A surface that mixes acids, bases, exposed backbone and a little hydrocarbon is an awkward thing to bind: an antibody has to cover the nonpolar parts without taking water from polar groups that it cannot repay. That was the problem posed by this site on a Mor transcription activator family protein from Romboutsia sedimentorum.

Target sequence: MRNFKYCLSDIPKQHRELASLLGVDLYIKFCNLYGGSNIYIPTIKTLNNYARKDNIIAMSEDGHTVKEIAREFDLSTNYIRYILKKNLAD

Starting antibody Fv: VH: EVQLVESGGGLVQPGGSLRLSCAASGFTFSNYAMHWVRQAPGKGLEWVSAIYGRRGNTYYADSVKGRFTISRDNSKNTLYLQMNSLRAEDTAVYYCARDGSSGGDIEGIFAVWGQGTLVTVSS VL: DIQMTQSPSSLSASVGDRVTITCQASQDIYDALNWYQQKPGKAPKLLIYDANKLQTGVPSRFSGSGSGTDFTFTISSLQPEDIATYYCQQDFRLPLTFGQGTKVEIK

Structure prediction before any mutation:
């Protein structure tokens, strides 16, 4: 089974776009790992929320001001200061 | 009382070096980013450099990058500016200023200034 | 870099006059604007921060307004001790930048 070569037309129609994006070999590897399961694909907004604290810290280290960061993330300057102060204490 | 006192200014030839100091008192020095701001005689104010309170990240105006080095010694409550390869256009009164943010980050509001120290770069 | 342009470069007014100084940023800085007073031989003194907030201990005749790119500083009734040069300064983005200054004199 591992040496069986698949082409795009072997992929179920509803997944051909995904297999084309990933490449057939990577799609088959994904099927080997997760076949028969349900997997939620998060939005980019959700991923950005998880990374928000790290991105705030990175912008500060790059020399962006508290006001600039607050505008980038649509947050208050007080919250940005809280994040940055907490990071120093950690 | 909150105080900043600069020292180390003087007359120097082009290409020379000077080290400025700013002694801080009356507040927790390590909690605040610190800045150097300069003013050429008869001219306006120019931001020069900043340093974070604890992390020590540094930032410079393009006009001084590669020639000036800001540093601090939190154990001595002292801010420094090492100025190398000095040019005539570096002639100014140099002020140290405390950043408004008590978190050690850059807010850029300056309520606390030193009295300034004059640097003259002349042949 | 964000350029700050003050107007006028100088003005003369009588004691009791209303004085207005304008400051324009080359791009949107929201409310990230501060005003300083500087007397000869002295360090700048913060008067107004965040465009319109009065610094502690500063007389109420001083005020600021505006947002975005256009800002105004006002002395409602000029006093003899207000003879100084006034600077606007943006704190939205490094490098921090100042206006060229406005010299205020008494007639």

Every structure and binding outcome here was predicted by computation, and none was measured. Numbering runs sequentially along each chain rather than by an antibody scheme. Antibody residues are marked heavy-chain or light-chain, and unmarked residues belong to the target.

In the starting model, the second heavy-chain CDR loop lay along S60, E61, D62 and G63 and reached L88, while the third met V66, R81 and L84. The light chain mainly faced T65, K67, E68 and R71. Each trial was built on, and compared with, the best design so far, called the reference.

## Trial 1: Light-chain 91

Light-chain D91→N was predicted to bind more tightly and became the reference. The aspartate had formed a salt bridge with K67. The asparagine gave that up and made a backbone hydrogen bond to T65, while light-chain D31 picked up K67 and light-chain L94 settled against T65. With light-chain D50 already serving the lysine, an acid at 91 may have cost more to desolvate than it returned.

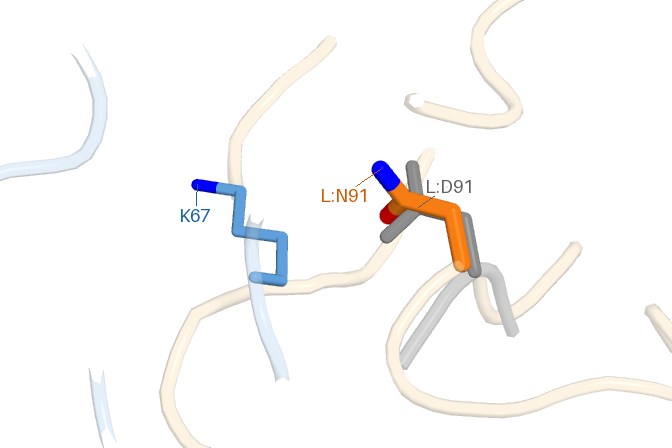
Light-chain D91→N beside K67, with the old side chain in gray, the new one in orange and the target in blue. Throughout, dashed lines are the polar contacts of just the one model drawn; the description keeps to bonds found in a majority of the models.

## Trial 2: Heavy-chain 59

Heavy-chain Y59→W left predicted binding about the same and was not adopted. Both rings rested on D62 and G63, but tryptophan lacked the tyrosine's hydrogen bonds to the E61 and G63 backbone. Covering this turn may have mattered more than bonding to it, although a new salt bridge from light-chain D31 to R71 could have compensated.

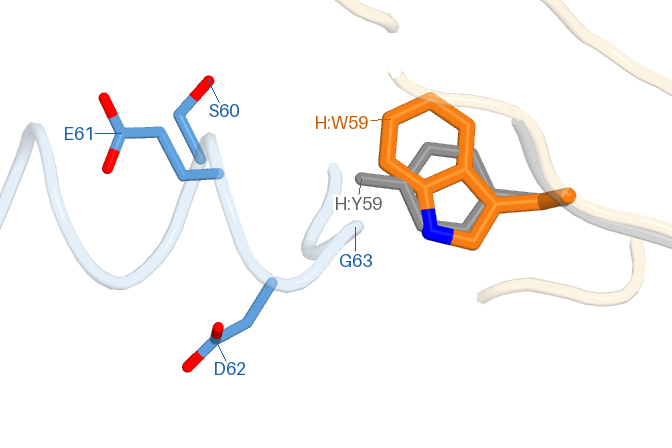
Heavy-chain Y59→W with S60, E61, D62 and G63.

## Trial 3: Both CDR3 loops

Heavy-chain S102→Y / heavy-chain E107→V / light-chain F92→R gave a large predicted loss. In the reference, the serine only grazed K85, the glutamate touched V66 and paired with R81, and the phenylalanine covered K67, E68 and R71. The variant could not be placed reliably, so its contacts are unknown. Removing a salt bridge and putting arginine among basic residues were both plausible costs, but neither was isolated.

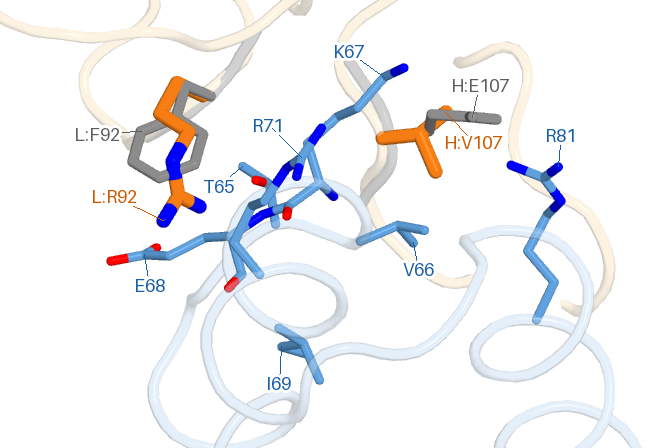
Light-chain F92→R / heavy-chain E107→V, laid onto the earlier pose, with T65, V66, K67, E68, I69, R71 and R81.

## Trial 4: Light-chain 30

Light-chain Y30→F was predicted to be harmless but offered no gain, so tyrosine stayed. Either ring leaned on R71, which suggests that the hydroxyl contributed little.

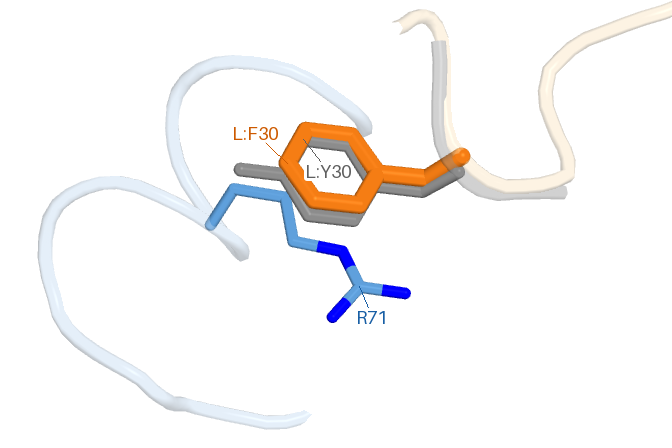
Light-chain Y30→F next to R71.

## Trial 5: Heavy-chain 55, 59 and 100

Heavy-chain R55→K / Y59→W / G100→A produced a predicted gain, and all three were carried forward. Lysine kept the salt bridge to E61 but let go of L88, tryptophan again covered D62 and G63 without the tyrosine's hydrogen bonds, and position 100 had no steady target contact before or after. Nearby, heavy-chain Y52 lost its bond to the S60 backbone and came against E61, while light-chain L94 left T65.

These contacts do not explain the gain. Tryptophan alone had been neutral, which hints at the lysine, a loop stiffened by alanine, or the combination.

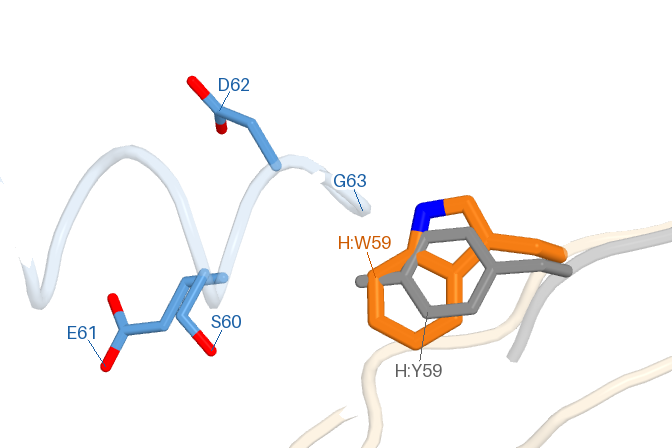
Heavy-chain Y59→W, one of this trial's substitutions, with S60, E61, D62 and G63.

## Trial 6: Heavy-chain 57

With heavy-chain N57→R, the antibody was predicted to bind far more weakly. Arginine preserved the hydrogen bond to the E61 backbone and added packing on that residue, while heavy-chain Y52 stopped packing against S60. So small a rearrangement hardly accounts for the loss, but a positive charge near E61 and D62 was evidently no automatic benefit.

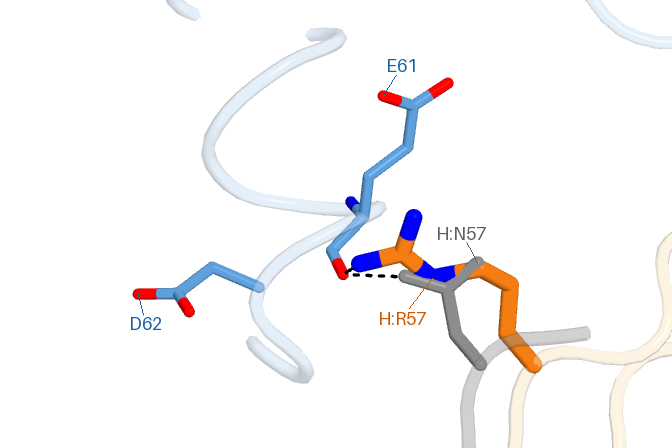
Heavy-chain N57→R near E61 and D62.

## Trial 7: Heavy-chain 54

Heavy-chain R54→V made no appreciable difference to predicted binding, and the reference stood. Valine touched L88 as arginine had, so the arginine was probably contributing through its hydrocarbon stem more than its charge.

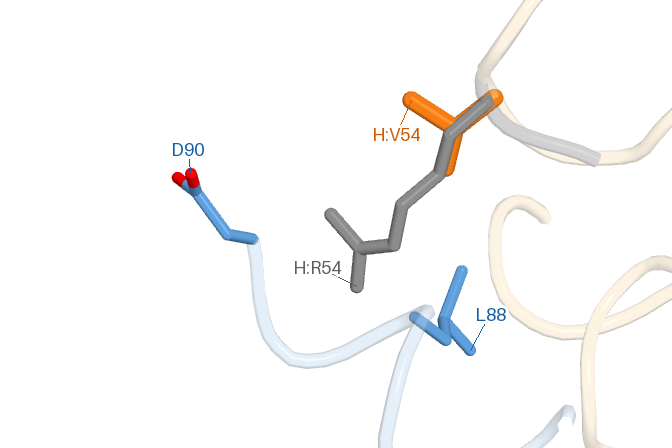
Heavy-chain R54→V with L88 and D90.

## Trial 8: Heavy-chain 105

Heavy-chain D105→L was predicted to be harmful. Aspartate had lain against L84, and leucine extended that contact to V66 and R81. Elsewhere, heavy-chain R54 lost L88 and heavy-chain Y52 regained its bond to the S60 backbone. The branched side chain may have fitted only at a cost to its neighbours, though the contacts leave the cause uncertain.

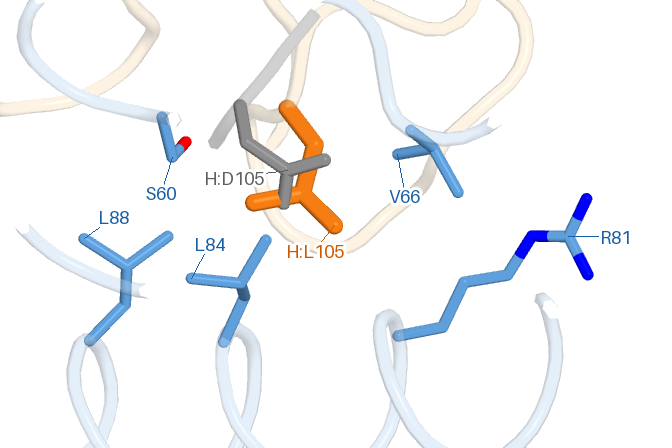
Heavy-chain D105→L among S60, V66, R81, L84 and L88.

## Trial 9: Light-chain 91

Light-chain N91→D, a return to the starting residue, brought a large predicted loss. Aspartate recovered its salt bridge to K67 and kept the backbone bond to T65, but light-chain D31 lost the lysine, and heavy-chain K55 shifted its packing from E61 to L88. Since the T65 bond survived, the asparagine's advantage probably lay in being neutral where other acids already surrounded K67.

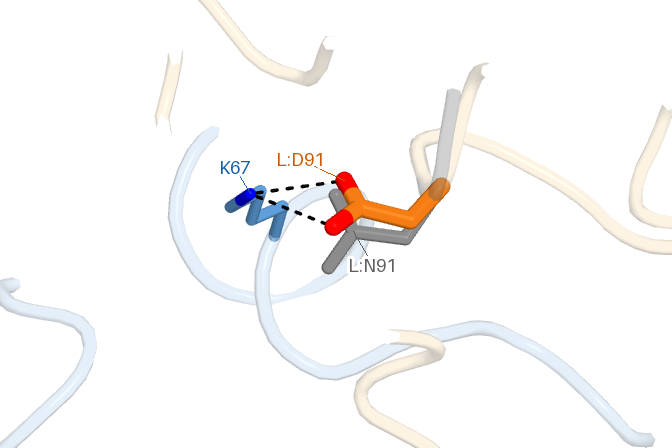
Light-chain N91→D beside K67.

## Trial 10: Light-chain 93

Light-chain R93→Y was predicted to bind much more weakly. Tyrosine still lay against E68 but could not replace the arginine's salt bridge to it. No other contact changed, which points to that charge pair as the important feature.

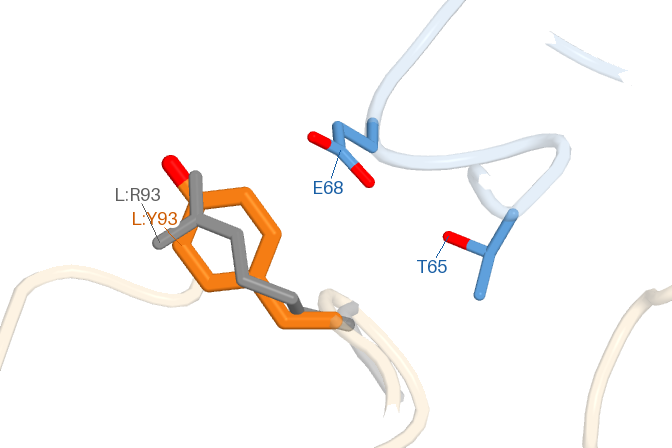
Light-chain R93→Y with T65 and E68.

## Trial 11: Heavy-chain 105

Heavy-chain D105→F was predicted to be helpful and joined the reference. Where aspartate had reached only L84, the ring spread over V66, R81, L84 and K85, and heavy-chain E107 gained packing against R81. Valine, leucine and the stems of the basic residues offer a largely nonpolar bed. Given the predicted loss with leucine at 105, the ring's breadth and flatness probably counted for more than hydrophobicity alone.

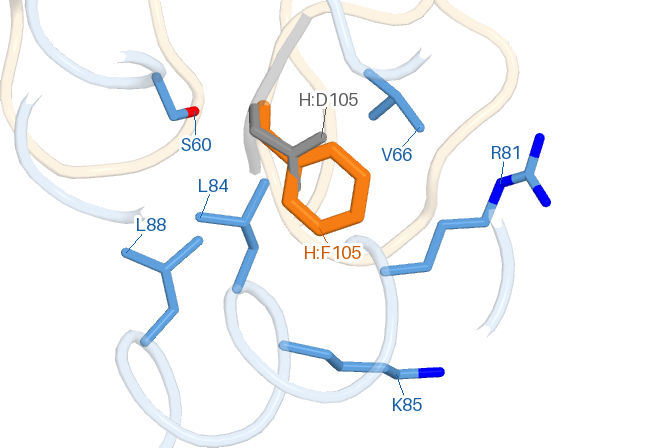
Heavy-chain D105→F among S60, V66, R81, L84, K85 and L88.

## Trial 12: Light-chain 92

A large predicted loss followed light-chain F92→S. Serine maintained backbone hydrogen bonding to T65 but left K67, E68 and R71 without the ring's cover. Heavy-chain Y52, K55 and N57 also lost contacts with S60 or E61. New interactions, including a salt bridge from light-chain D28 to R71, did not make up the difference. The phenylalanine may have helped to seat the whole Fv.

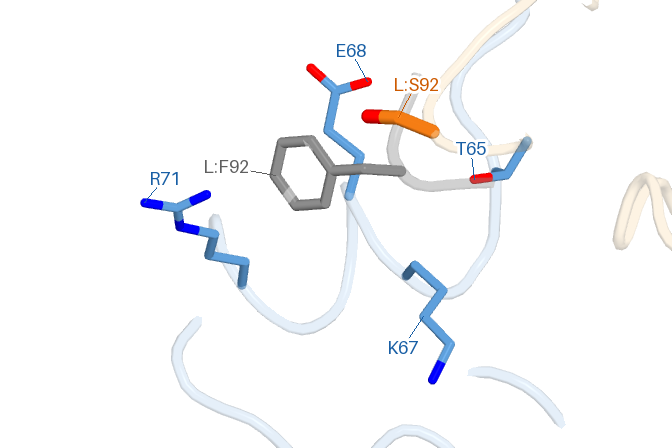
Light-chain F92→S with T65, K67, E68 and R71.

## Trial 13: Heavy-chain 54 and 106, light-chain 91

Heavy-chain R54→Y / heavy-chain I106→H / light-chain N91→Y was predicted to be very harmful. Tyrosine at 54 still touched L88, histidine kept the backbone bond to V66 and added contact with G63 and T65, and tyrosine at 91 kept the T65 bond while reaching K67. The added contacts offer no explanation. Crowding near K67 or burial of the polar histidine was possible, but no single substitution could be blamed.

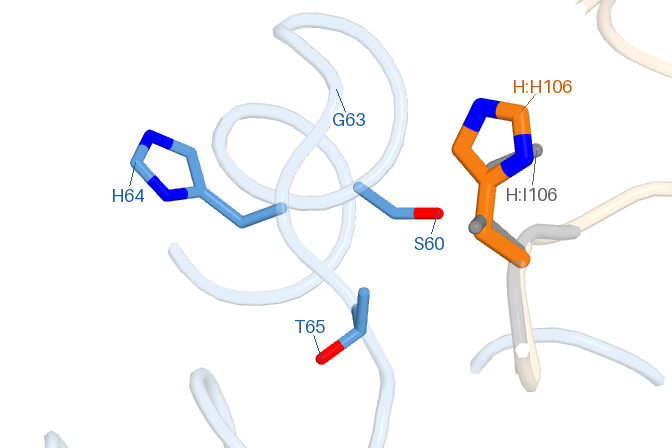
Heavy-chain I106→H with S60, G63, H64 and T65.

## Trial 14: Heavy-chain 57

Heavy-chain N57→Y was predicted to be neutral and was not kept. Tyrosine traded the hydrogen bond to the E61 backbone for packing on that residue. Heavy-chain N31 and W59 gained contacts, while heavy-chain S102 lost a hydrogen bond to K85 and heavy-chain E107 its packing on R81. Since a bulky ring was tolerated, arginine's earlier penalty may have come from charge or shape rather than size alone.

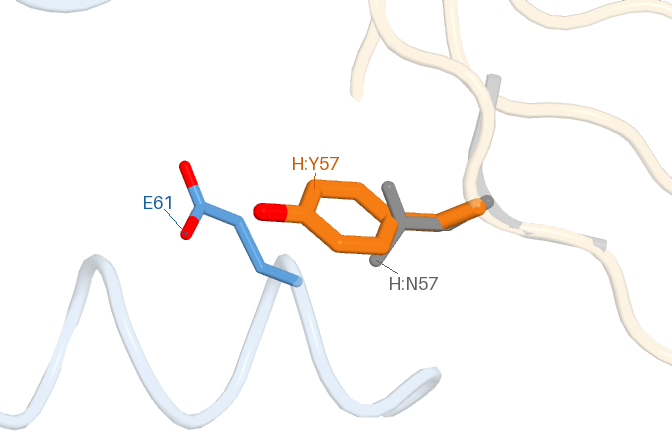
Heavy-chain N57→Y beside E61.

## Trial 15: Heavy-chain 106, light-chain 93 and 94

Heavy-chain I106→V / light-chain R93→Q / light-chain L94→I was predicted to bind more weakly. Valine retained the backbone bond to V66 and isoleucine the contact with G63, but glutamine offered E68 only a hydrogen bond. Heavy-chain E107 also stopped packing against R81. The missing salt bridge to E68 would fit trial 10, although the other substitutions may have shared the cost.

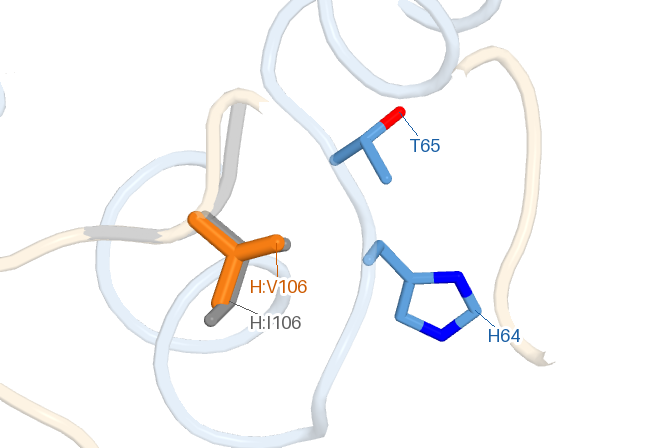
Heavy-chain I106→V near H64 and T65.

## Trial 16: Heavy-chain 104

Predicted binding held level with heavy-chain G104→D, so glycine remained. The glycine had scarcely reached L88, whereas aspartate rested on it and made a backbone hydrogen bond to S60. Heavy-chain Y52 bonded to the S60 backbone and heavy-chain I106 met T65, but heavy-chain Y52 and K55 lost their packing on E61. These changes may simply have cancelled.

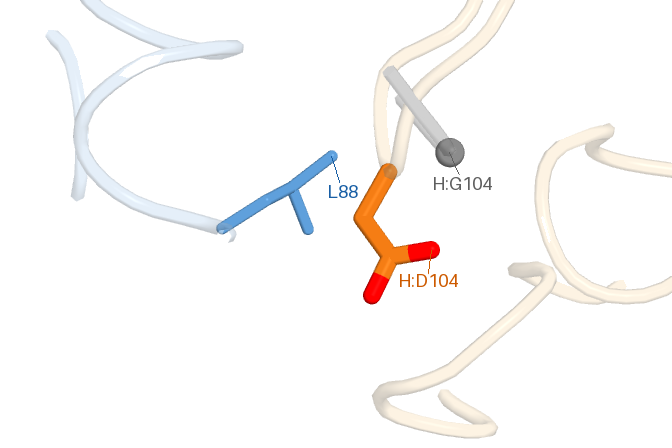
Heavy-chain G104→D next to L88.

## Trial 17: Heavy-chain 59

The reversion heavy-chain W59→Y was predicted to be harmless, with no gain to displace the reference. Tryptophan by now bonded to the D62 backbone; tyrosine bonded to the E61 backbone instead and touched that residue, still covering D62 and G63. As in trial 2, the rings appeared interchangeable.

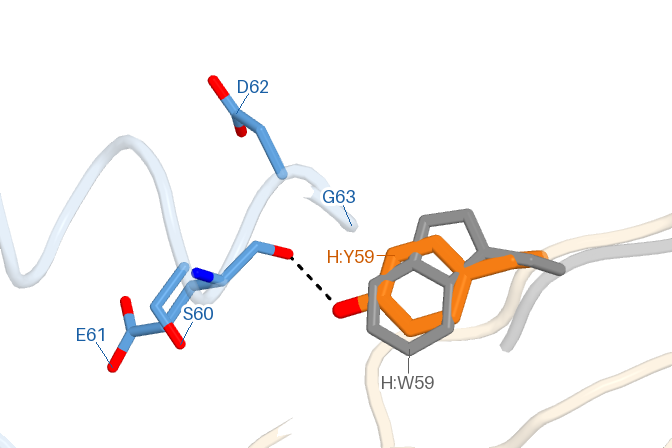
Heavy-chain W59→Y with S60, E61, D62 and G63.

## Trial 18: Light-chain 30

Light-chain Y30→W gave neither a predicted gain nor a loss and was not adopted. The larger ring reached beyond R71 to K67, A70 and T77, and light-chain D28 paired with R71. Tyrosine, phenylalanine and tryptophan all fared alike, suggesting that a ring against R71 already supplied what this position could offer.

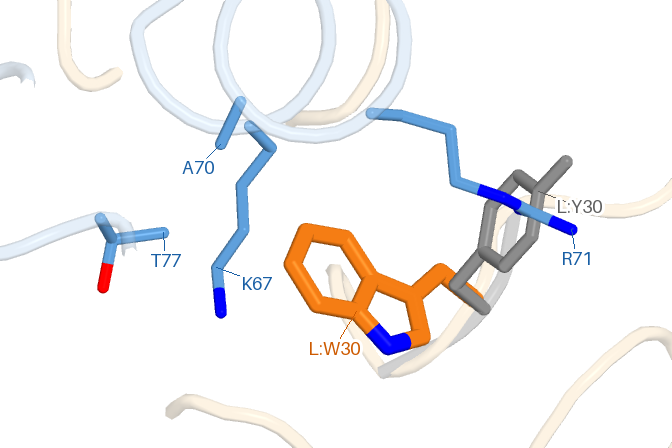
Light-chain Y30→W with K67, A70, R71 and T77.

## What this target wants

The best design came from trial 11 and was predicted to bind far more tightly than the start. It carried heavy-chain R55→K / Y59→W / G100→A / D105→F and light-chain D91→N.

Final sequence: VH: EVQLVESGGGLVQPGGSLRLSCAASGFTFSNYAMHWVRQAPGKGLEWVSAIYGRKGNTWYADSVKGRFTISRDNSKNTLYLQMNSLRAEDTAVYYCARDASSGGFIEGIFAVWGQGTLVTVSS VL: DIQMTQSPSSLSASVGDRVTITCQASQDIYDALNWYQQKPGKAPKLLIYDANKLQTGVPSRFSGSGSGTDFTFTISSLQPEDIATYYCQQNFRLPLTFGQGTKVEIK

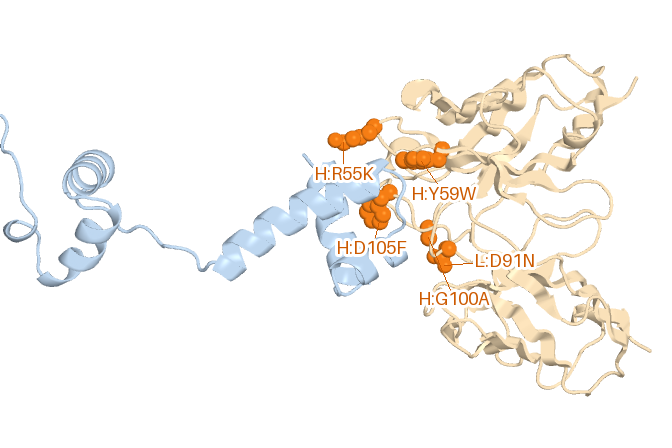
The final complex, with the target in pale blue, the antibody in pale orange and side chains that differ from the start as orange spheres.

The clearest preferences lay in the CDR3 loops. The predictions favored a flat aromatic at heavy-chain 105 over V66, R81, L84 and K85, another at light-chain 92 across K67, E68 and R71, and arginine at light-chain 93 to pair with E68. At light-chain 91 they favored neutral asparagine, leaving K67 to light-chain D31 and D50. The backbone bond from heavy-chain I106 to V66 and the salt bridges from heavy-chain E107 to R81 and heavy-chain 55 to E61 were present in both the starting and final designs, though none was tested alone.

Other positions were more forgiving. Light-chain 30 and heavy-chain 59 accepted each aromatic tried, while heavy-chain 54 tolerated valine, heavy-chain 57 tyrosine and heavy-chain 104 aspartate.

The predictions argued against an acid at light-chain 91, a small polar residue at light-chain 92, loss of the charge at light-chain 93, arginine at heavy-chain 57 and leucine at heavy-chain 105. Extra contacts, even salt bridges, were a poor guide by themselves: the favored side chains appeared to suit both the shape of the surface and the charges already around it.